A phenylalanine on a strand of the target, with several arginines around it, gives this site its character: an oily ring in charged surroundings. The target is a bacterial YlxR domain-containing protein, and the binder is a nanobody of 125 residues. Nothing here comes from an experiment; every structure and every change in binding is a model's prediction.

Target sequence: MKAKRIPERFCLGCQESRPKKDLLRIVRSPEGEFSVDVTGKKAGRGAYICRSMACLERARKSRALERSFKSPIAPVVYDMLANELKGLEG

Starting nanobody: QVQLVESGGGLVQAGGSLRLSCAASGSVSDIVAMGWYRQAPGKQRELVAAIIGRSSTNYADSVKGRFTISRGNAKNTVYLQMNSLSVEDTAVYYCAAQDITNPKIDLGEKDFDYWGQGTQVTVSS

A model of the two together, with the target as the first chain:
Amino acid sequence: MKAKRIPERFCLGCQESRPKKDLLRIVRSPEGEFSVDVTGKKAGRGAYICRSMACLERARKSRALERSFKSPIAPVVYDMLANELKGLEG
Amino acid sequence: QVQLVESGGGLVQAGGSLRLSCAASGSVSDIVAMGWYRQAPGKQRELVAAIIGRSSTNYADSVKGRFTISRGNAKNTVYLQMNSLSVEDTAVYYCAAQDITNPKIDLGEKDFDYWGQGTQVTVSS
């Protein structure tokens, strides 16, 4: 049997379930540092948004990242996400 | 911090219909998924249906085409419309919900953070 369940995650922007490959992962390392995880291999707790500026802005306005991580999210983290999205969206 | 209360269970004849409701209270703004599980006597609890976000749904094969999961206008209520019921649908039905702090939202049963007490559905032949 060829079971092909593509993993899905919840986008904190549009609030829809999406294939994991279509999402940008924000990770909080075990040391508490936030970064963008482009490979999916960084250690730590992750959260996801679609690869689009619209979903980043929706998540920022709703403070979904803060609620998901139960932590303040510094503005520089949002800047890193925006820069990564511009590089990925083309 | 979330309480789930099921309603709408009861006794129904085979071929009949029943509508279950689940209302969430407490920290409801952080609920990202809700669903229904059931457990028949002597069997393992199994997923019946789940709704993730606004429109993503998942159904067990045994209920596809007969059962419909939906959300109310407020995101803290979920419904399960059960049509064409058979004796095999007899079970305790549990409402379940998943919190925004759970980083892994799969369409499986194991990631649900909150559970209701269950409501009995009995289908007579």

Residues are numbered sequentially along each chain, without an antibody numbering scheme. At the start, binder V32 in CDR1 and I105 in CDR3 rest against that phenylalanine, target F10. Also in CDR3, I100 nestles among target L12, A64, R67 and S68, with T101 beside it. In CDR1, D30 forms a salt bridge with target R67, while in CDR2, R54 and S55 hydrogen-bond to target Q15 and E16, respectively. Each new design is made from the best design so far and compared with it.

Is this binder improved by G53A+N58Q+I105V? It appears not; predicted binding worsens. Valine shortens the side chain that lay against target F10, and alanine adds bulk where binder G53 grazed target F10 and Q15. Binder N58 only skimmed target R5. The new complex cannot be placed reliably, so the cause is uncertain.

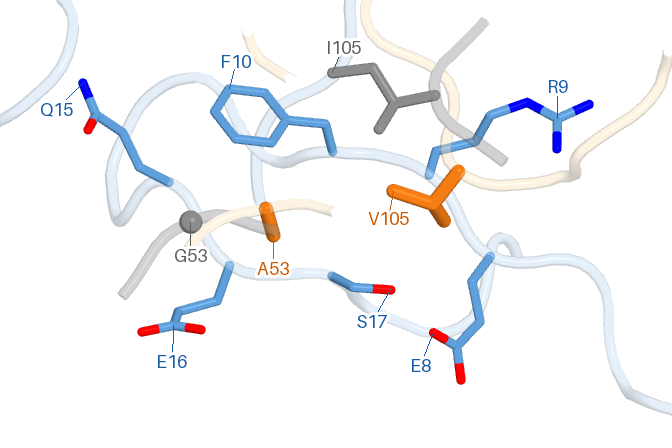
I105V and G53A near target F10 and Q15, with old side chains gray, new ones orange and target residues blue. These views use one predicted model apiece and draw its polar contacts as dashes; the text goes by what most predictions agree on, which may be fewer bonds.

What consequence does S29N+T101L have for binding? It is predicted to weaken. Binder S29 only brushed target R67, but T101 hydrogen-bonded through its backbone to target R45 and leaned on S68 and K70. Leucine may fit that polar spot poorly, though there is no trustworthy pose to check.

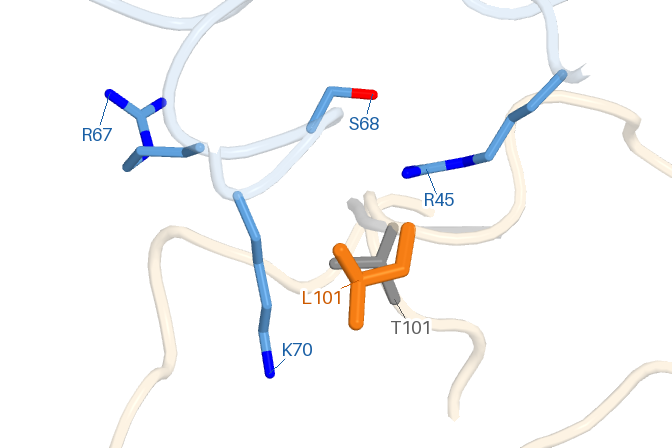
T101L beside target R45, S68 and K70.

Is it true that P103T+K104D+I105M would leave binding unaffected? No, predicted binding rises sharply. Binder K104 hardly reached target R9, whereas D104 makes a salt bridge with target R25 and hydrogen bonds to Y48 and the G46 backbone. Binder T103 settles against target F10, where proline made only glancing contacts nearby, and M105 gives up isoleucine's hold on the ring. An acid plausibly suits these arginines better than lysine does, but the credit cannot be divided. All three replacements are carried forward.

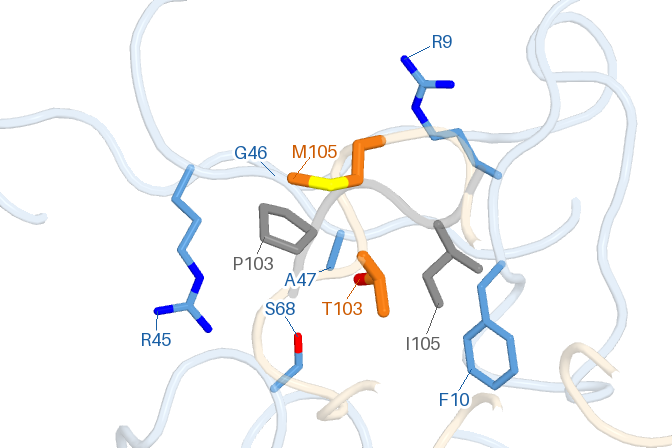
P103T and I105M near target R9, F10 and G46.

Does S55K+T101Y improve the binder? It appears not; modelled binding is much worse. Lysine loses the hydrogen bond from binder S55 to target E16, while tyrosine keeps threonine's contacts with target R45, S68 and K70. The lost bond may matter, but the contacts hardly explain so large a drop.

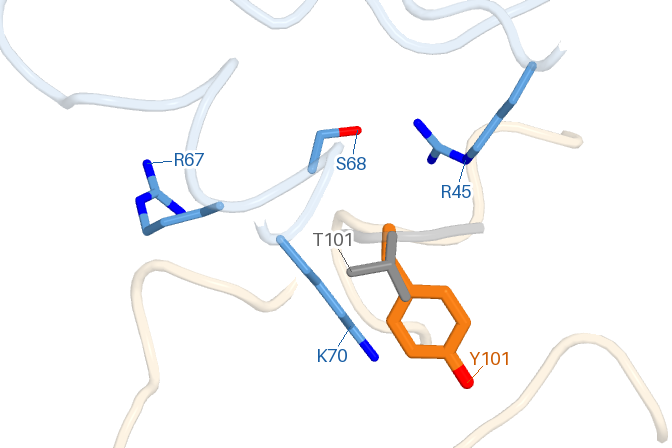
T101Y beside target R45, S68 and K70.

What does S55T+D106S do to binding? It becomes far weaker in the model. Binder position 55 again loses its hydrogen bond to target E16, and serine removes an acid that hovered near target P7, E8 and R9. Binder R54 gains contact with target E16, but T103 leaves target F10, suggesting that CDR3 shifts.

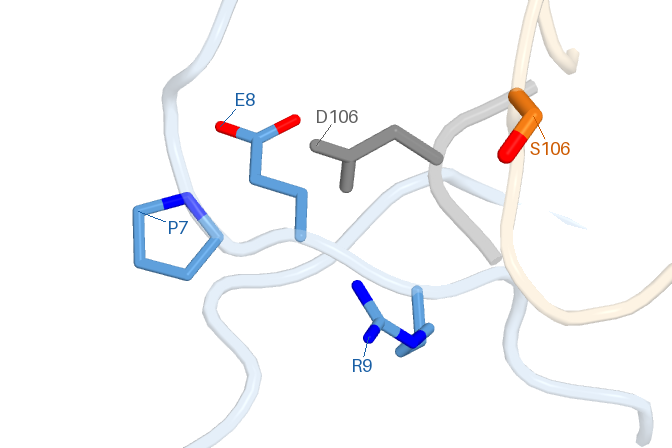
D106S near target P7, E8 and R9.

Would R54T+I100L+T101V leave binding as it is? No, binding is expected to drop steeply. Binder R54 paired backbones with target Q15, and I100 and T101 lay against the target helix carrying S68. Leucine moves a branch point and valine removes a hydroxyl, either of which could spoil a close fit, but no dependable pose emerges.

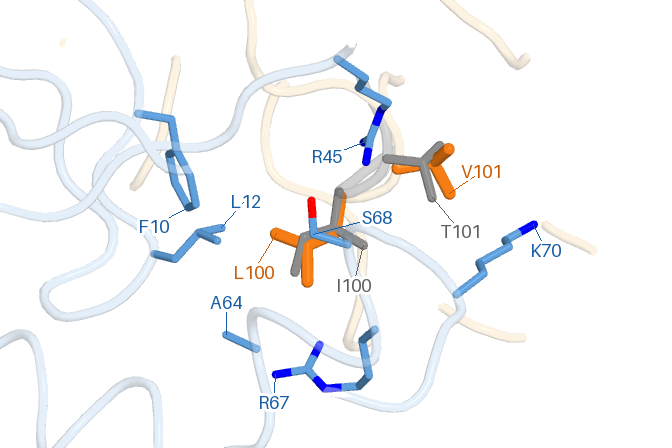
I100L and T101V among target L12, R45, A64, R67 and S68.

Is the binder better with D104R+M105I+L107F? It appears not; predicted binding worsens greatly. Arginine loses all the bonds that binder D104 made to target R25, G46 and Y48, probably because like charges repel. Binder I105 returns to target F10, but positions 103 and 107 both lose the ring.

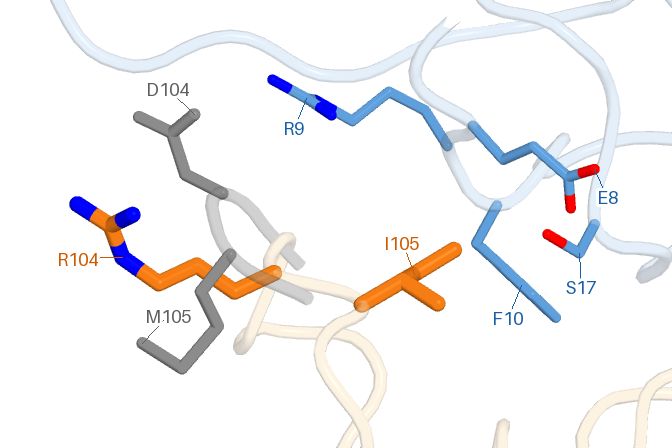
M105I and D104R near target E8, R9 and F10, with the old binder laid onto the new pose.

How does V32I+G53N+T101S affect binding? The model has it weakening. Binder I32 touches target F10 as valine did, and N53 adds hydrogen bonds to target E16 and the Q15 backbone. Serine, lacking threonine's methyl group, loses target K70. Extra hydrogen bonds evidently do not guarantee a better design.

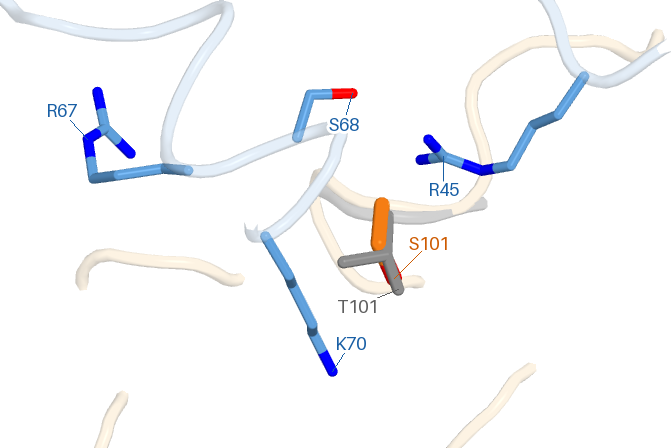
T101S beside target R45, S68 and K70.

Is binding indifferent to V32I+S56R? No, it is predicted to rise. Binder S56 hydrogen-bonded to target E16 and the S17 backbone. The longer, positive arginine trades E16 for a salt bridge with target E8 and engages S17 more fully. Binder M105 now pairs backbones with target E8 and touches S17, while I32 stays on target F10. The visible gains point to arginine, although neither replacement is tested alone. Both are carried forward.

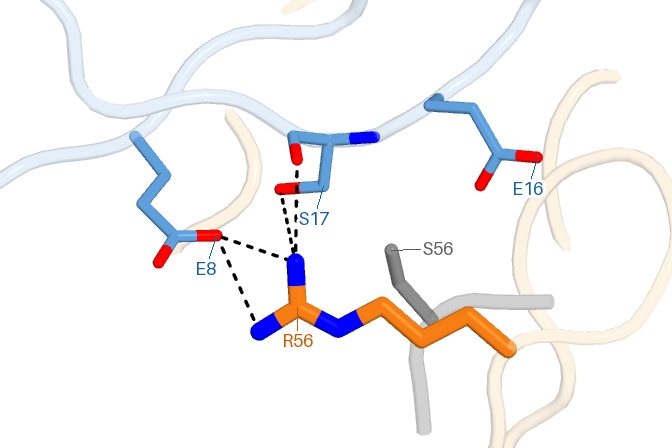
S56R near target E8, E16 and S17.

Does D30W+I52Y+R56K make a better binder? It appears not; computed binding falls a long way. Tryptophan spreads over target Q15, S62, A64 and R67 but forfeits the salt bridge to R67. Tyrosine loses the contact of binder I52 with target F10, and lysine keeps target E8 but releases S17. New contacts from binder R54 to target Q15 and E16 do not compensate.

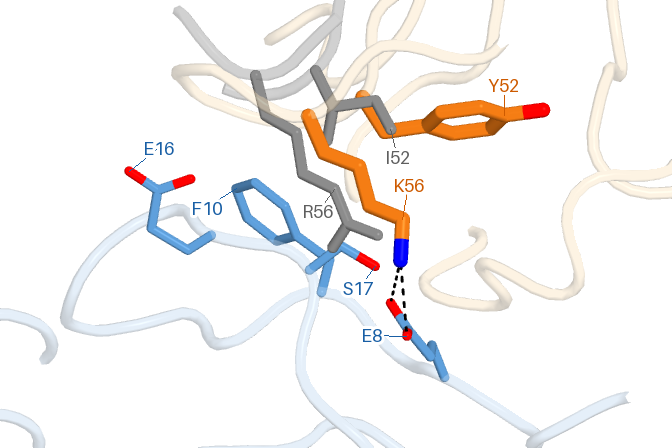
R56K and I52Y near target E8, F10 and S17.

What follows for binding from T101D+M105S? It is predicted to become much weaker. Aspartate loses the backbone hydrogen bond to target R45, despite having a complementary charge. Binder M105 lay across target E8, R9, F10 and S17, whereas serine only grazes E8 and R9. The backbone bonds to target E8 and F10 also vanish, so methionine may help hold CDR3 along that strand.

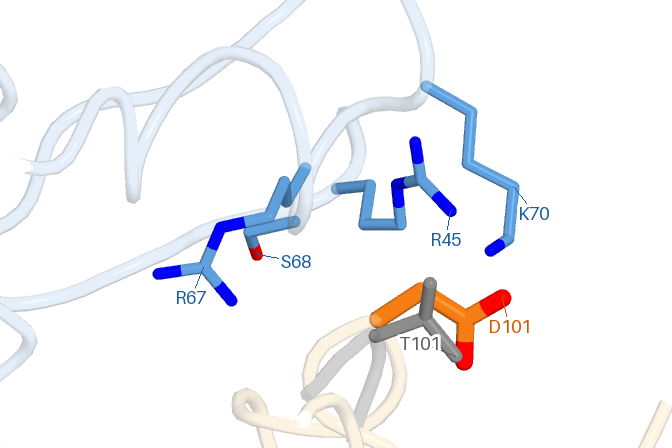
T101D beside target R45, S68 and K70.

Is it true that S55T+R56T+T103P would make no difference? No, modelled binding drops heavily. Binder T55 gains a hydrogen bond to target E16, but T56 loses the salt bridge to target E8 and the bonds to S17. Binder T103 paired backbones with target F10; proline, which has no backbone NH to donate, sits against target A47 instead. The backbone bond from binder M105 to target E8 goes too.

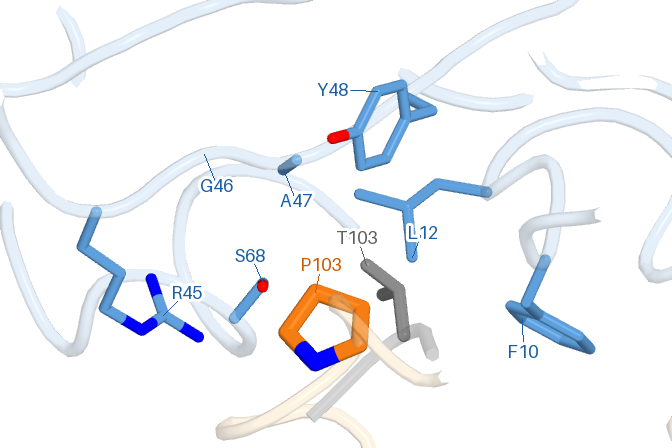
T103P among target F10, G46, A47 and Y48.

Is this binder improved by S29E+R56K+N58H? It appears not; predicted binding stays about the same, and the replacements are not kept. Binder E29 retains serine's hydrogen bond to target R67, which runs through the binder's backbone, and position 58 has no lasting contact either way. Lysine only skims target E8 and S17, so arginine's bonds may be dispensable, or their loss offset by other changes, such as binder I52 reaching target S17.

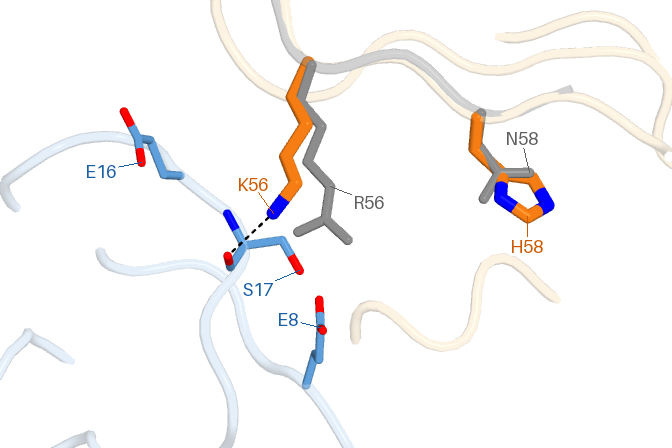
R56K and N58H near target E8, E16 and S17.

What consequence does D30Q+D104H+M105Y have? Binding is expected to weaken. Glutamine still touches target R67 but cannot form the salt bridge. Binder D104, which pairs with target R9 in the best design so far, gives way to a histidine with only a backbone hydrogen bond there. Tyrosine abandons methionine's place along the target strand and merely brushes R45.

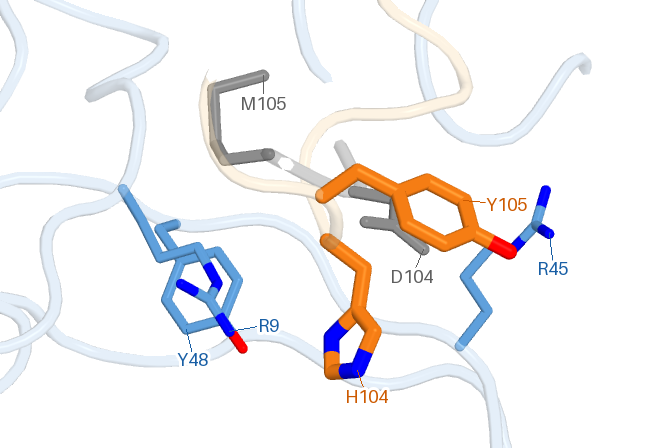
M105Y and D104H near target R9, R45 and Y48, with the old binder laid onto the new pose.

Would binding be unchanged by I32L+T103Y+M105W? No, the model predicts a large drop. All three original side chains touched target F10. Two big aromatic groups may overcrowd the space around it, although the pose is too uncertain to show this.

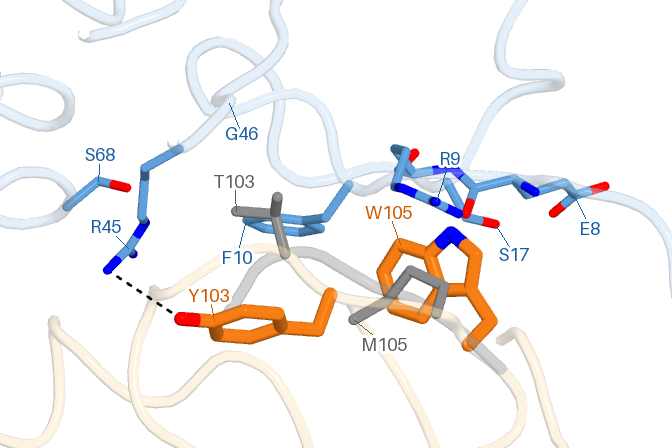
M105W and T103Y near target E8, R9, F10 and R45.

Does the binder benefit from D30Y+I52V+T101W? It appears not; predicted binding is far poorer. Tyrosine lies against target R67 without the salt bridge, and tryptophan touches target R45 and K70 but loses S68 and the hydrogen bond to R45. Valine still reaches target F10, which makes the aromatic replacements the likelier causes.

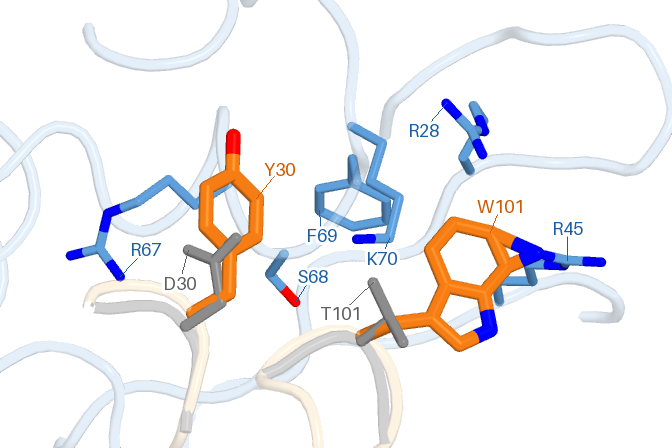
T101W and D30Y near target R45, R67, S68 and K70.

What happens to binding with I52M+I100Y+T103K? It becomes much weaker in the prediction. Binder I52 and T103 both touched target F10, and I100 filled the niche between target L12 and the helix. Tyrosine may be too large there, and lysine unwelcome near the target's arginines, but no reliable pose supports either idea.

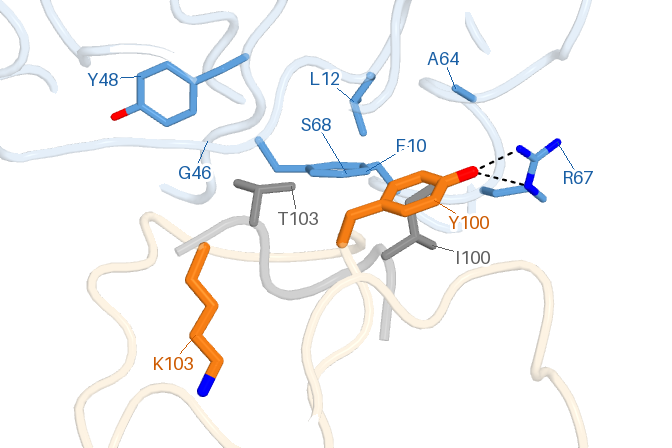
I100Y and T103K among target F10, L12, A64, R67 and S68.

Would I52W+T103E leave binding unaffected? No, computed binding falls sharply. Both positions lose target F10: tryptophan finds no stable partner, and glutamate lies against target R45 instead. Hydrogen bonds from binder R56 to target S17 and from binder M105 to target E8 also disappear, suggesting that the disturbance spreads across both loops.

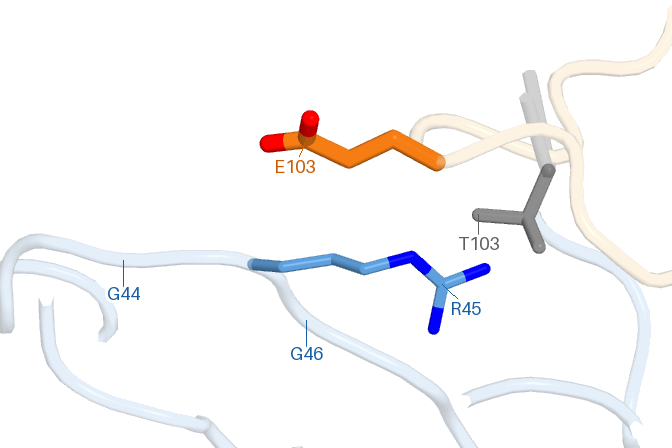
T103E near target G44, R45 and G46, with the old binder laid onto the new pose.

The best design overall carries V32I+S56R+P103T+K104D+I105M. It is predicted to bind far better than the starting nanobody, and its interface is modelled with confidence.

Final sequence: QVQLVESGGGLVQAGGSLRLSCAASGSVSDIIAMGWYRQAPGKQRELVAAIIGRSRTNYADSVKGRFTISRGNAKNTVYLQMNSLSVEDTAVYYCAAQDITNTDMDLGEKDFDYWGQGTQVTVSS

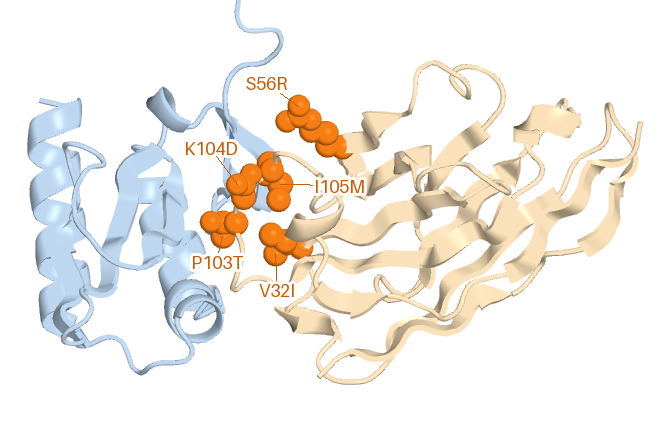
The whole final complex, with the target pale blue, the binder pale orange and side chains that differ from the start as orange spheres.

The predictions favor a binder that surrounds target F10 with moderately sized side chains: isoleucine at 32 and 52, threonine at 103 and methionine at 105, with the backbones of the last two bonded to target F10 and E8. Against the target's helix, they favor the branched, oily I100 and the small, polar T101. They also favor acids at binder positions 30 and 104, facing target R67 and R9, and a long positive side chain at 56 near target E8 and S17. Arginine makes the fullest contacts there, though one design with lysine fares about as well. Binder positions 29 and 58 appear more tolerant.

The predictions argue against large aromatics at binder positions 30, 52, 100, 101, 103 and 105, proline at 103, positive charge at 104, and trading a salt bridge for more bulk. Because every design changes several residues at once, these preferences are inferred from combinations and are firmest where the same pattern recurs.